How does a binder grip a site where greasy leucines and prolines lie among charged side chains and exposed backbone groups? It has to cover the nonpolar surface while giving the polar atoms partners. Here the target is a STAS domain-containing protein from Betaproteobacteria, and the binder is a nanobody. All structures and outcomes are computed estimates that only experiments could confirm.

Target: MIRDAGDRIEVSGPLTLGKAREMLEAGSALIKRPETVFDLSRVKEVDSSGLTVVFGWVRAAKSQGKTARISNPPQNLLSLAALYGVTELLPLA

Starting nanobody: EVQLQESGGGLVQAGGSLRLSCAASGRPVSDYNIGWFRQAPGKEREFVAEIAKIGGRTYYADSVKGRFTISRDNAKNTVYLQMNSLKPEDTAVYYCAARNPRTGIFAYWGQGTQVTVSS

A model of the two together, with the target as the first chain:
């Protein structure tokens, strides 16, 4: 589930292969401000497609001349980013 | 803009401990997410640890969990990496880095400090 909380977009539920398209589309639709922060504090499950979703939100924002960052990523998102060598590019708030 | 300088590297026996320091200047370290990366000869630079500016939440690469601890001392404008139970595989140049608060990307880098773990 993805909800616009005004000052941030709250993400709950898994960032996994079975949910990736749904989460990408739902989050992208909520990119309305010049700067958007996706709060991942309620995300428990992440696999490699979760990185794809996050970078997809970043790309969607950039295509509109906007920025997207994430906050409170779960540890395993950072572990996956490290595994794939993309931690430097993962935009954290 | 923030400037970072690492110190505390050196030669240590396997199983030993070492503490690296990342001294910030120009801006308060508390304004930044600070991370440690390392690069061994012939390898890509890899993430080691990170401490968030807000709340102080910490993150670790799987290869260092339970052995390394990142911490921040705002009064000294410094971030530390405590490295315990060191292994030869930990041999690398260690860099501290700060994320640009606006973009969220690691944009400010120190010069690196060499850590060598002998067997």
């Amino acid at each position: 589930m993805i909800r616009d909380a005004g000052d941030r977009i709250e993400v709950s539920g898994p960032l996994t292969l079975g949910k990736a398209r749904e989460m990408l589309e739902a989050g992208s639709a909520l990119i309305k401000r010049p700067e958007t922060v996706f709060d991942l504090s309620r995300v428990k499950e992440v696999d490699s497609s979760g990185l794809t979703v996050v970078f997809g939100w970043v790309r969607a924002a950039k295509s509109q001349g906007k920025t997207a960052r994430i906050s409170n990523p779960p540890q395993n998102l950072l572990s996956l980013a490290a595994l794939y060598g993309v931690t430097e590019l993962l935009p954290l708030a | 803009e923030v400037q970072l300088q690492e110190s505390g590297g050196g030669l240590v026996q396997a199983g030993g401990s070492l503490r690296l320091s990342c001294a910030a200047s120009g801006r308060p370290v508390s304004d930044y997410n600070i991370g440690w990366f390392r690069q061994a000869p012939g390898k890509e630079r890899e993430f080691v640890a990170e401490i968030a500016k807000i709340g102080g939440r910490t993150y670790y690469a799987d290869s260092v969990k339970g052995r390394f601890t990142i911490s921040r001392d705002n009064a000294k404008n410094t971030v530390y990496l405590q490295m315990n139970s060191l292994k030869p595989e930990d041999t690398a140049v260690y860099y501290c880095a700060a994320r640009n608060p606006r973009t969220g990307i690691f944009a400010y880098w120190g010069q690196g400090t060499q850590v060598t773990v002998s067997s």

Numbering runs sequentially along each chain, without an antibody scheme. Every swap is in the binder, and each variant is compared with the working design, the best so far, which begins as the starting nanobody.

Problem. Compare the working design with a variant carrying T to S at position 103, in CDR3: which is predicted to bind more tightly?

Solution. Neither; they look equivalent. Both side chains only graze target R69 and P91, so threonine's methyl group seems dispensable. T103 stays.

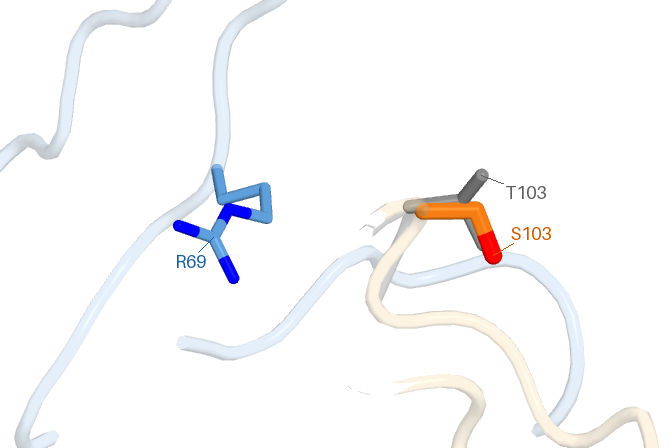
T to S at position 103 near target R69, with the old side chain gray, the new one orange and target residues blue. In every panel, a dashed line is a polar contact in that particular model; the text follows the consensus of the predictions, so the two can differ.

Problem. Is a variant with G to L at position 104, in CDR3, predicted to hold the target more tightly?

Solution. Seemingly not; its grip loosens greatly, and it cannot be placed reliably. G104 hydrogen-bonds backbone to backbone with target L92, a close approach that may leave no room for a side chain.

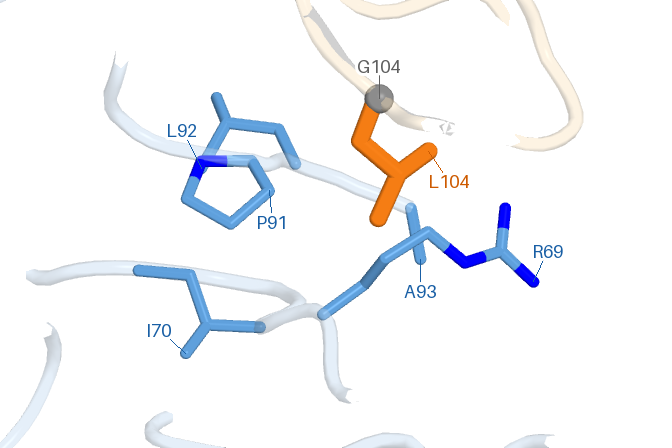
G to L at position 104, overlaid on the earlier pose beside target R69, P91 and L92.

Problem. Is predicted binding lower or higher after N to G at position 33, in CDR1?

Solution. Neither; essentially the same, though the pose differs. N33 only brushes target L92 and A93, and glycine makes no lasting contact. The swap is not kept.

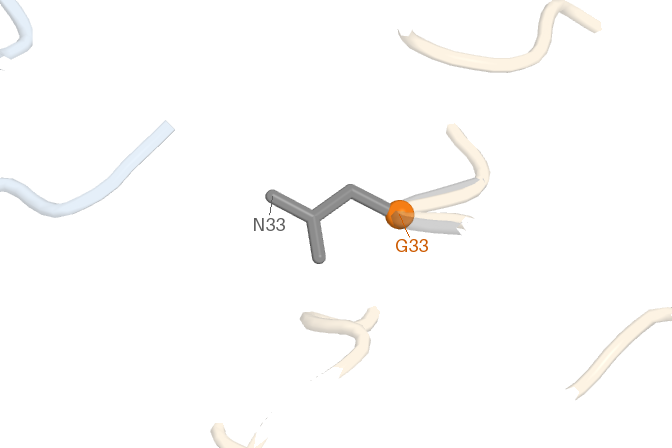
N to G at position 33, with the old binder overlaid on the new pose and no target residue close enough to draw.

Problem. Where does a CDR3 variant with R to E at position 102 and F to R at position 106 land in predicted binding?

Solution. Far below the working design, with no dependable pose. R102 skims target E35 and R69, while F106 shares a backbone hydrogen bond with target E88. Either charge change could unsettle the loop.

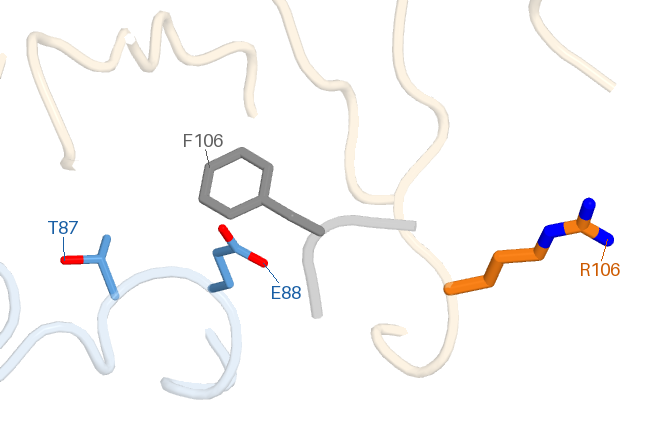
F to R at position 106, overlaid on the earlier pose beside target T87 and E88.

Problem. A variant carries R to I at position 57, N to D at position 100 and I to A at position 105. Does it or the working design bind better in the model?

Solution. The working design, by far; the variant's placement is uncertain. R57 in CDR2 hydrogen-bonds to the backbone of target P73, I105 in CDR3 rests against target L89 and P91, and N100 has no regular partner. Both a hydrogen bond and nonpolar cover are at stake, so the cause is unresolved.

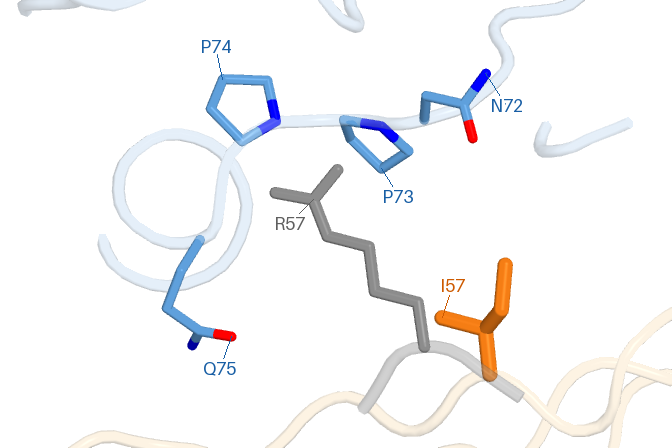
R to I at position 57 near target N72, P73, P74 and Q75.

Problem. Do R to Y at position 57 and Y to L at position 59, both in CDR2, tighten the predicted grip?

Solution. Seemingly not; it loosens sharply, leaving no trustworthy pose. Both original residues hydrogen-bond to the backbone of target P73, and Y59 also lies against target P73, Q75 and L78. Leucine lacks tyrosine's ring and hydroxyl, which may contribute.

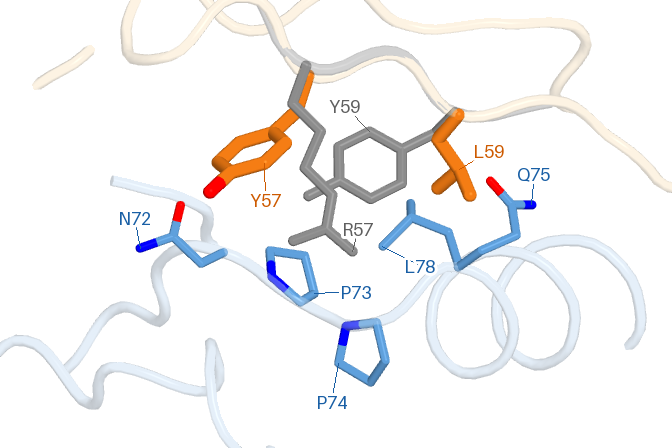
R to Y at position 57 and Y to L at position 59, overlaid on the earlier pose near target P73, Q75 and L78.

Problem. Is computed binding lower or higher after R to I at position 57 and I to S at position 105?

Solution. Much lower, with no settled pose. Isoleucine cannot repeat R57's bond to target P73, and small, polar serine seems a poor cover for target L89 and P91. Neither effect is isolated.

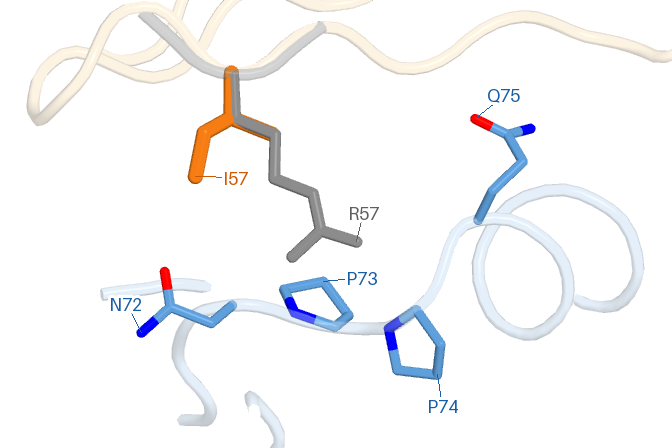
R to I at position 57, overlaid on the earlier pose near target P73 and Q75.

Problem. Where do E to D at position 50 and Y to R at position 59, in CDR2, put predicted binding?

Solution. Far below the working design, without a reliable pose. E50 only grazes target L78 and L92. Replacing Y59's ring with a charge beside target P73 and L78 is a plausible cause, though untested alone.

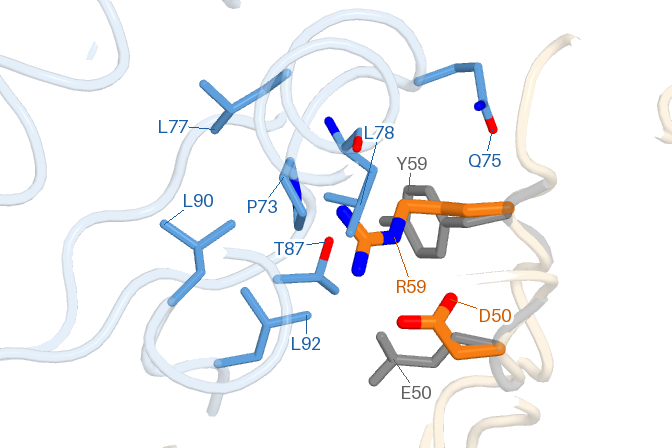
E to D at position 50 and Y to R at position 59, overlaid on the earlier pose near target P73, L78 and L92.

Problem. Which is predicted to bind more tightly, the working design or a CDR3 variant with R to N at position 99 and G to V at position 104?

Solution. The working design. Its R99 hydrogen-bonds to the backbone of target L90 and leans on target L92, whose backbone G104 engages. The variant adopts another pose: N99 bonds to target Y84, while V104 meets target S48, L51 and Y84 and bonds through its backbone to target T52. These contacts apparently fail to compensate.

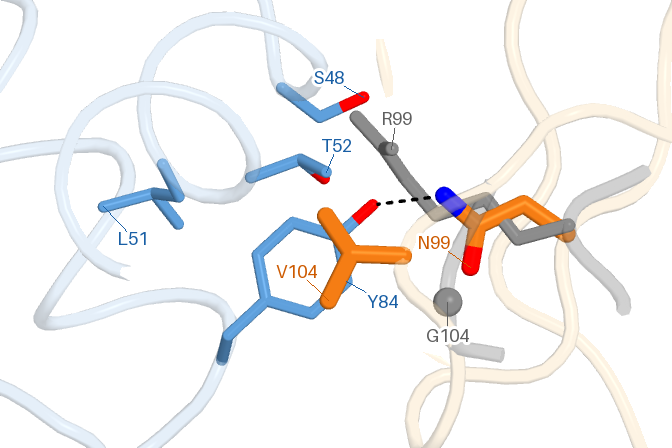
R to N at position 99 and G to V at position 104 near target S48, L51, T52 and Y84, with the old binder overlaid on the new pose.

Problem. With R to H at position 99 and G to E at position 104, is the binder expected to hold on more tightly?

Solution. Seemingly not; its grip is far looser and its pose unresolved. Histidine may fall short of target L90, and glutamate may crowd the backbone pairing with target L92.

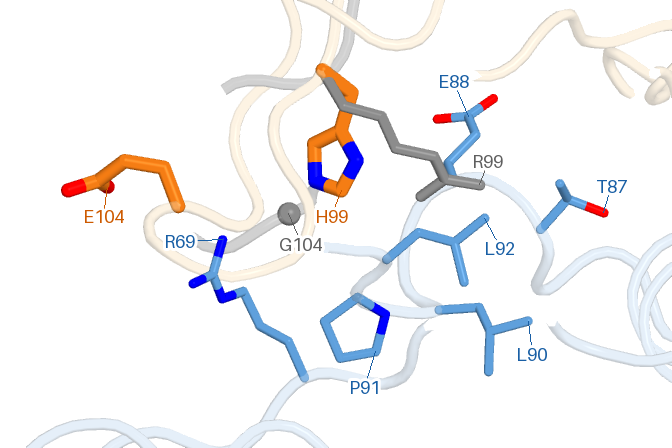
R to H at position 99 and G to E at position 104, overlaid on the earlier pose near target L90, P91 and L92.

Problem. Is predicted binding lower or higher after K to R at position 53, in CDR2, and I to L at position 105?

Solution. Higher, and this becomes the working design. The swapped residues hardly explain it: R53 trades a light touch on target A93 for a spot near like-charged target R69, and L105 merely brushes target L89.

The gain may come from a shifted pose, in which binder N33, E50 and Y59 all engage target L92. In exchange, binder F47 leaves target A82, Y59 loses its bond to target P73, and P101 loses its bond to target R69.

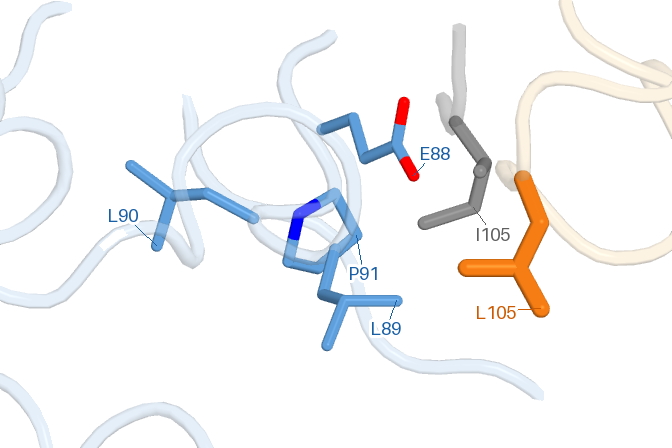
I to L at position 105 beside target E88, L89, L90 and P91.

Problem. Where does G to D at position 56, in CDR2, land relative to the working design in predicted binding?

Solution. Above it, so D56 is carried forward. Neither residue contacts the target consistently, and binder F106 stops resting on target E88, so the contacts leave the gain unexplained.

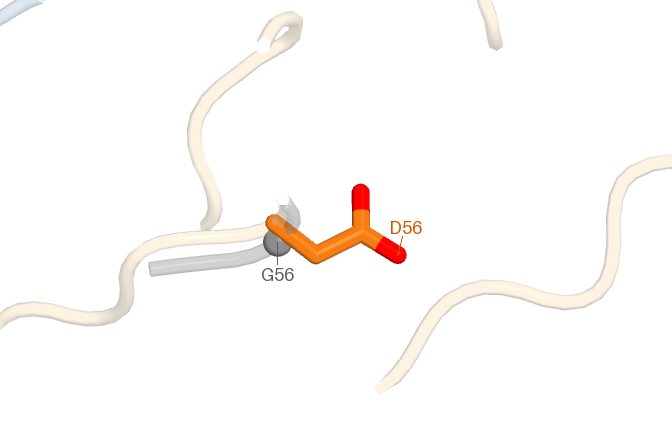
G to D at position 56, with no target residue close enough to draw.

Problem. Compare the working design with a CDR2 variant carrying A to S at position 52 and R to M at position 57: which has tighter computed binding?

Solution. The working design, by a wide margin; the variant has no convincing pose. A52 grazes target A93, while R57 now lies against target S71 and bonds to the backbone of target A93. Methionine cannot supply that bond, and serine may be too short to take over.

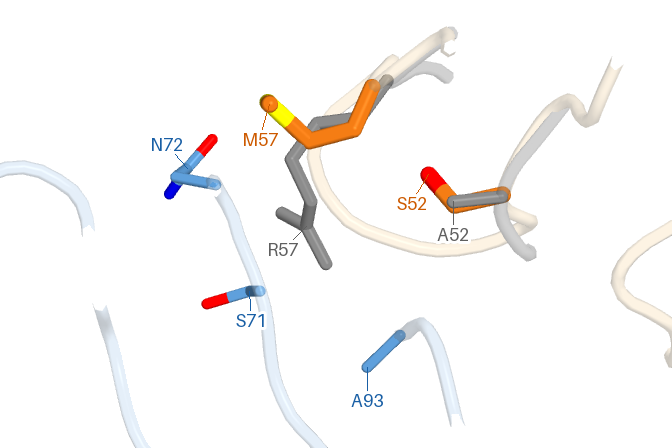
A to S at position 52 and R to M at position 57, overlaid on the earlier pose near target S71, N72 and A93.

Problem. Do R to K at position 99, R to K at position 102 and G to A at position 104 strengthen the modelled hold?

Solution. Seemingly not; it weakens greatly, with no secure placement. In the working design, R99 bonds to target L90 and covers target P91 and L92, R102's backbone bonds to target T67, and G104 skims target R69 and P91. Charge is preserved, so shape or hydrogen-bond geometry probably matters.

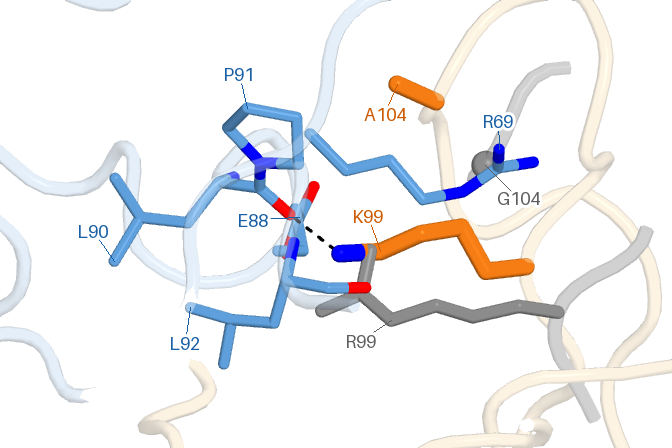
R to K at position 99 and G to A at position 104 near target R69, L90, P91 and L92.

Problem. Is predicted binding lower or higher after A to R at position 52, R to I at position 57 and L to Y at position 105?

Solution. Higher, and all three swaps enter the working design. R52 takes over R57's bond to the backbone of target A93, while I57 only brushes target Q75. Y105 spreads across target L89, L90 and P91, where leucine made one glancing contact.

The pose shifts: binder F47 regains target A82, T58's backbone bonds to target Q75, and Y59 bonds to target P73 instead of N72. Binder N33 and E50 lose their hold on target L92. No swap earns sole credit, but R57 appears replaceable in this company.

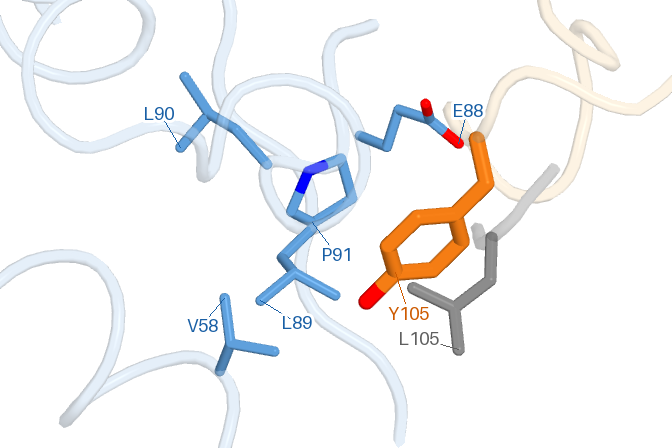
L to Y at position 105 beside target V58, L89, L90 and P91.

Problem. Where does E to F at position 50 land in predicted binding?

Solution. Far below the working design, with no dependable pose. E50's faint contacts with target L78 and L92 do not explain this, although a bulky ring might crowd the interface.

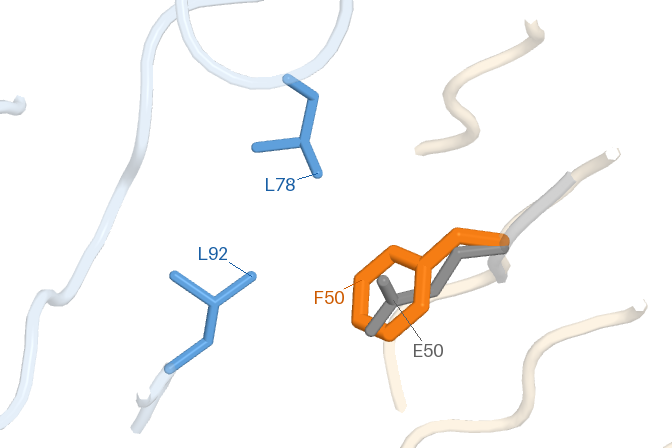
E to F at position 50, overlaid on the earlier pose near target L78 and L92.

Problem. Which is predicted to bind more tightly, the working design or a variant with R to I at position 99?

Solution. The working design, by far; the variant cannot be placed with confidence. Arginine lies along target L92 and bonds to the backbone of target L90. Isoleucine offers only a short nonpolar side chain, suggesting that reach and a polar tip matter.

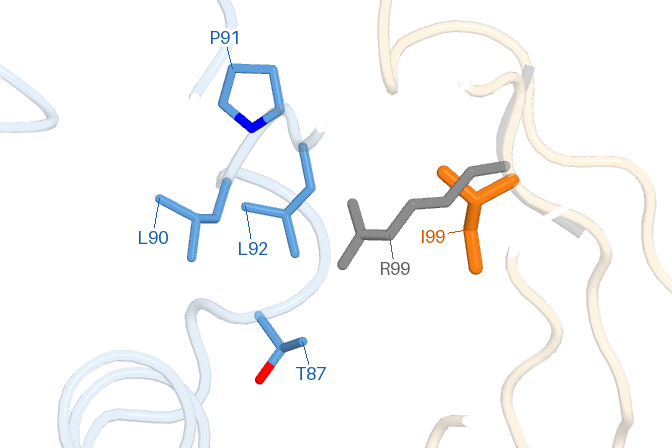
R to I at position 99, overlaid on the earlier pose near target L90, P91 and L92.

Problem. Does Y to N at position 105 give a tighter predicted grip?

Solution. Seemingly not; it loosens greatly. Asparagine keeps target L89 but loses L90 and P91. Binder F106 gains contact with target E88, yet the links from binder F47, T58 and Y59 to target A82, Q75 and the P73 backbone vanish. Nonpolar bulk here probably steadies the wider interface.

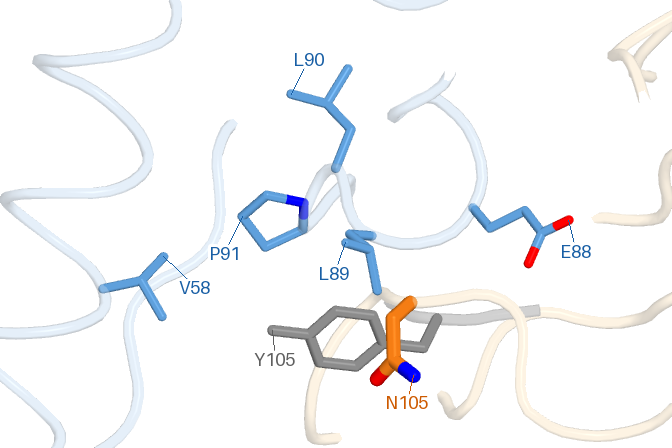
Y to N at position 105 beside target L89, L90 and P91.

Problem. Is computed binding lower or higher after R to K at position 99 and G to P at position 104?

Solution. Much lower, with no reliable pose. Lysine may not reproduce arginine's bond to target L90. Proline restricts the backbone and lacks an amide hydrogen, which could disrupt the pairing with target L92.

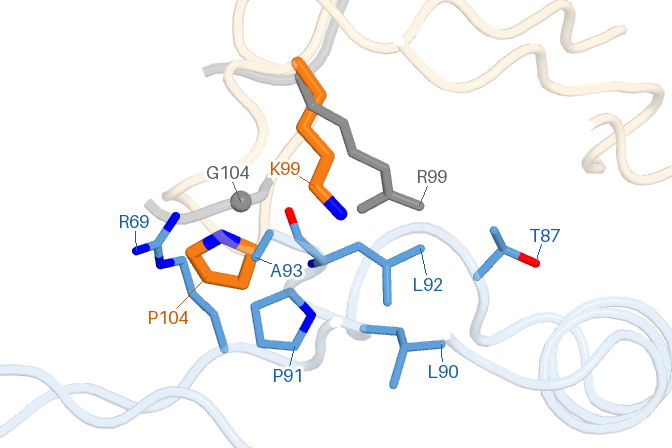
R to K at position 99 and G to P at position 104, overlaid on the earlier pose near target L90, P91 and L92.

The best design overall carries R52, R53, D56, I57 and Y105. It is predicted to bind far better than the starting nanobody, with a confidently modelled interface.

Final nanobody: EVQLQESGGGLVQAGGSLRLSCAASGRPVSDYNIGWFRQAPGKEREFVAEIRRIGDITYYADSVKGRFTISRDNAKNTVYLQMNSLKPEDTAVYYCAARNPRTGYFAYWGQGTQVTVSS

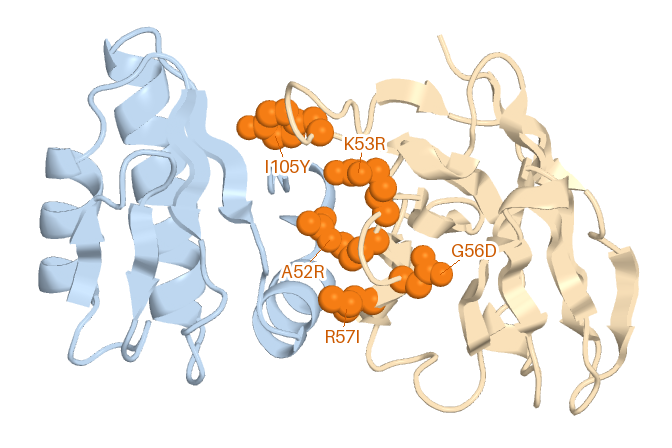
The whole final complex, with the target pale blue, the binder pale orange and side chains that differ from the start as orange spheres.

The predictions favor a binder that meets the target's C-terminal stretch with both hydrogen bonds and nonpolar cover. That means arginine at binder position 99 for target L90 and L92, glycine at 104 for backbone pairing with target L92, and a large, mostly nonpolar side chain at 105, such as tyrosine, over target L89 to P91.

In CDR2, they favor Y59 against target P73, Q75 and L78, and an arginine reaching the target backbone, from position 52 in the final design. Framework F37, R45 and W109 surround target E88, with R45 forming a salt bridge, and F47 covers target A82 and T87, though these positions go untested. The predictions argue against any side chain at 104, replacing R99, small polar residues at 105 and phenylalanine at 50.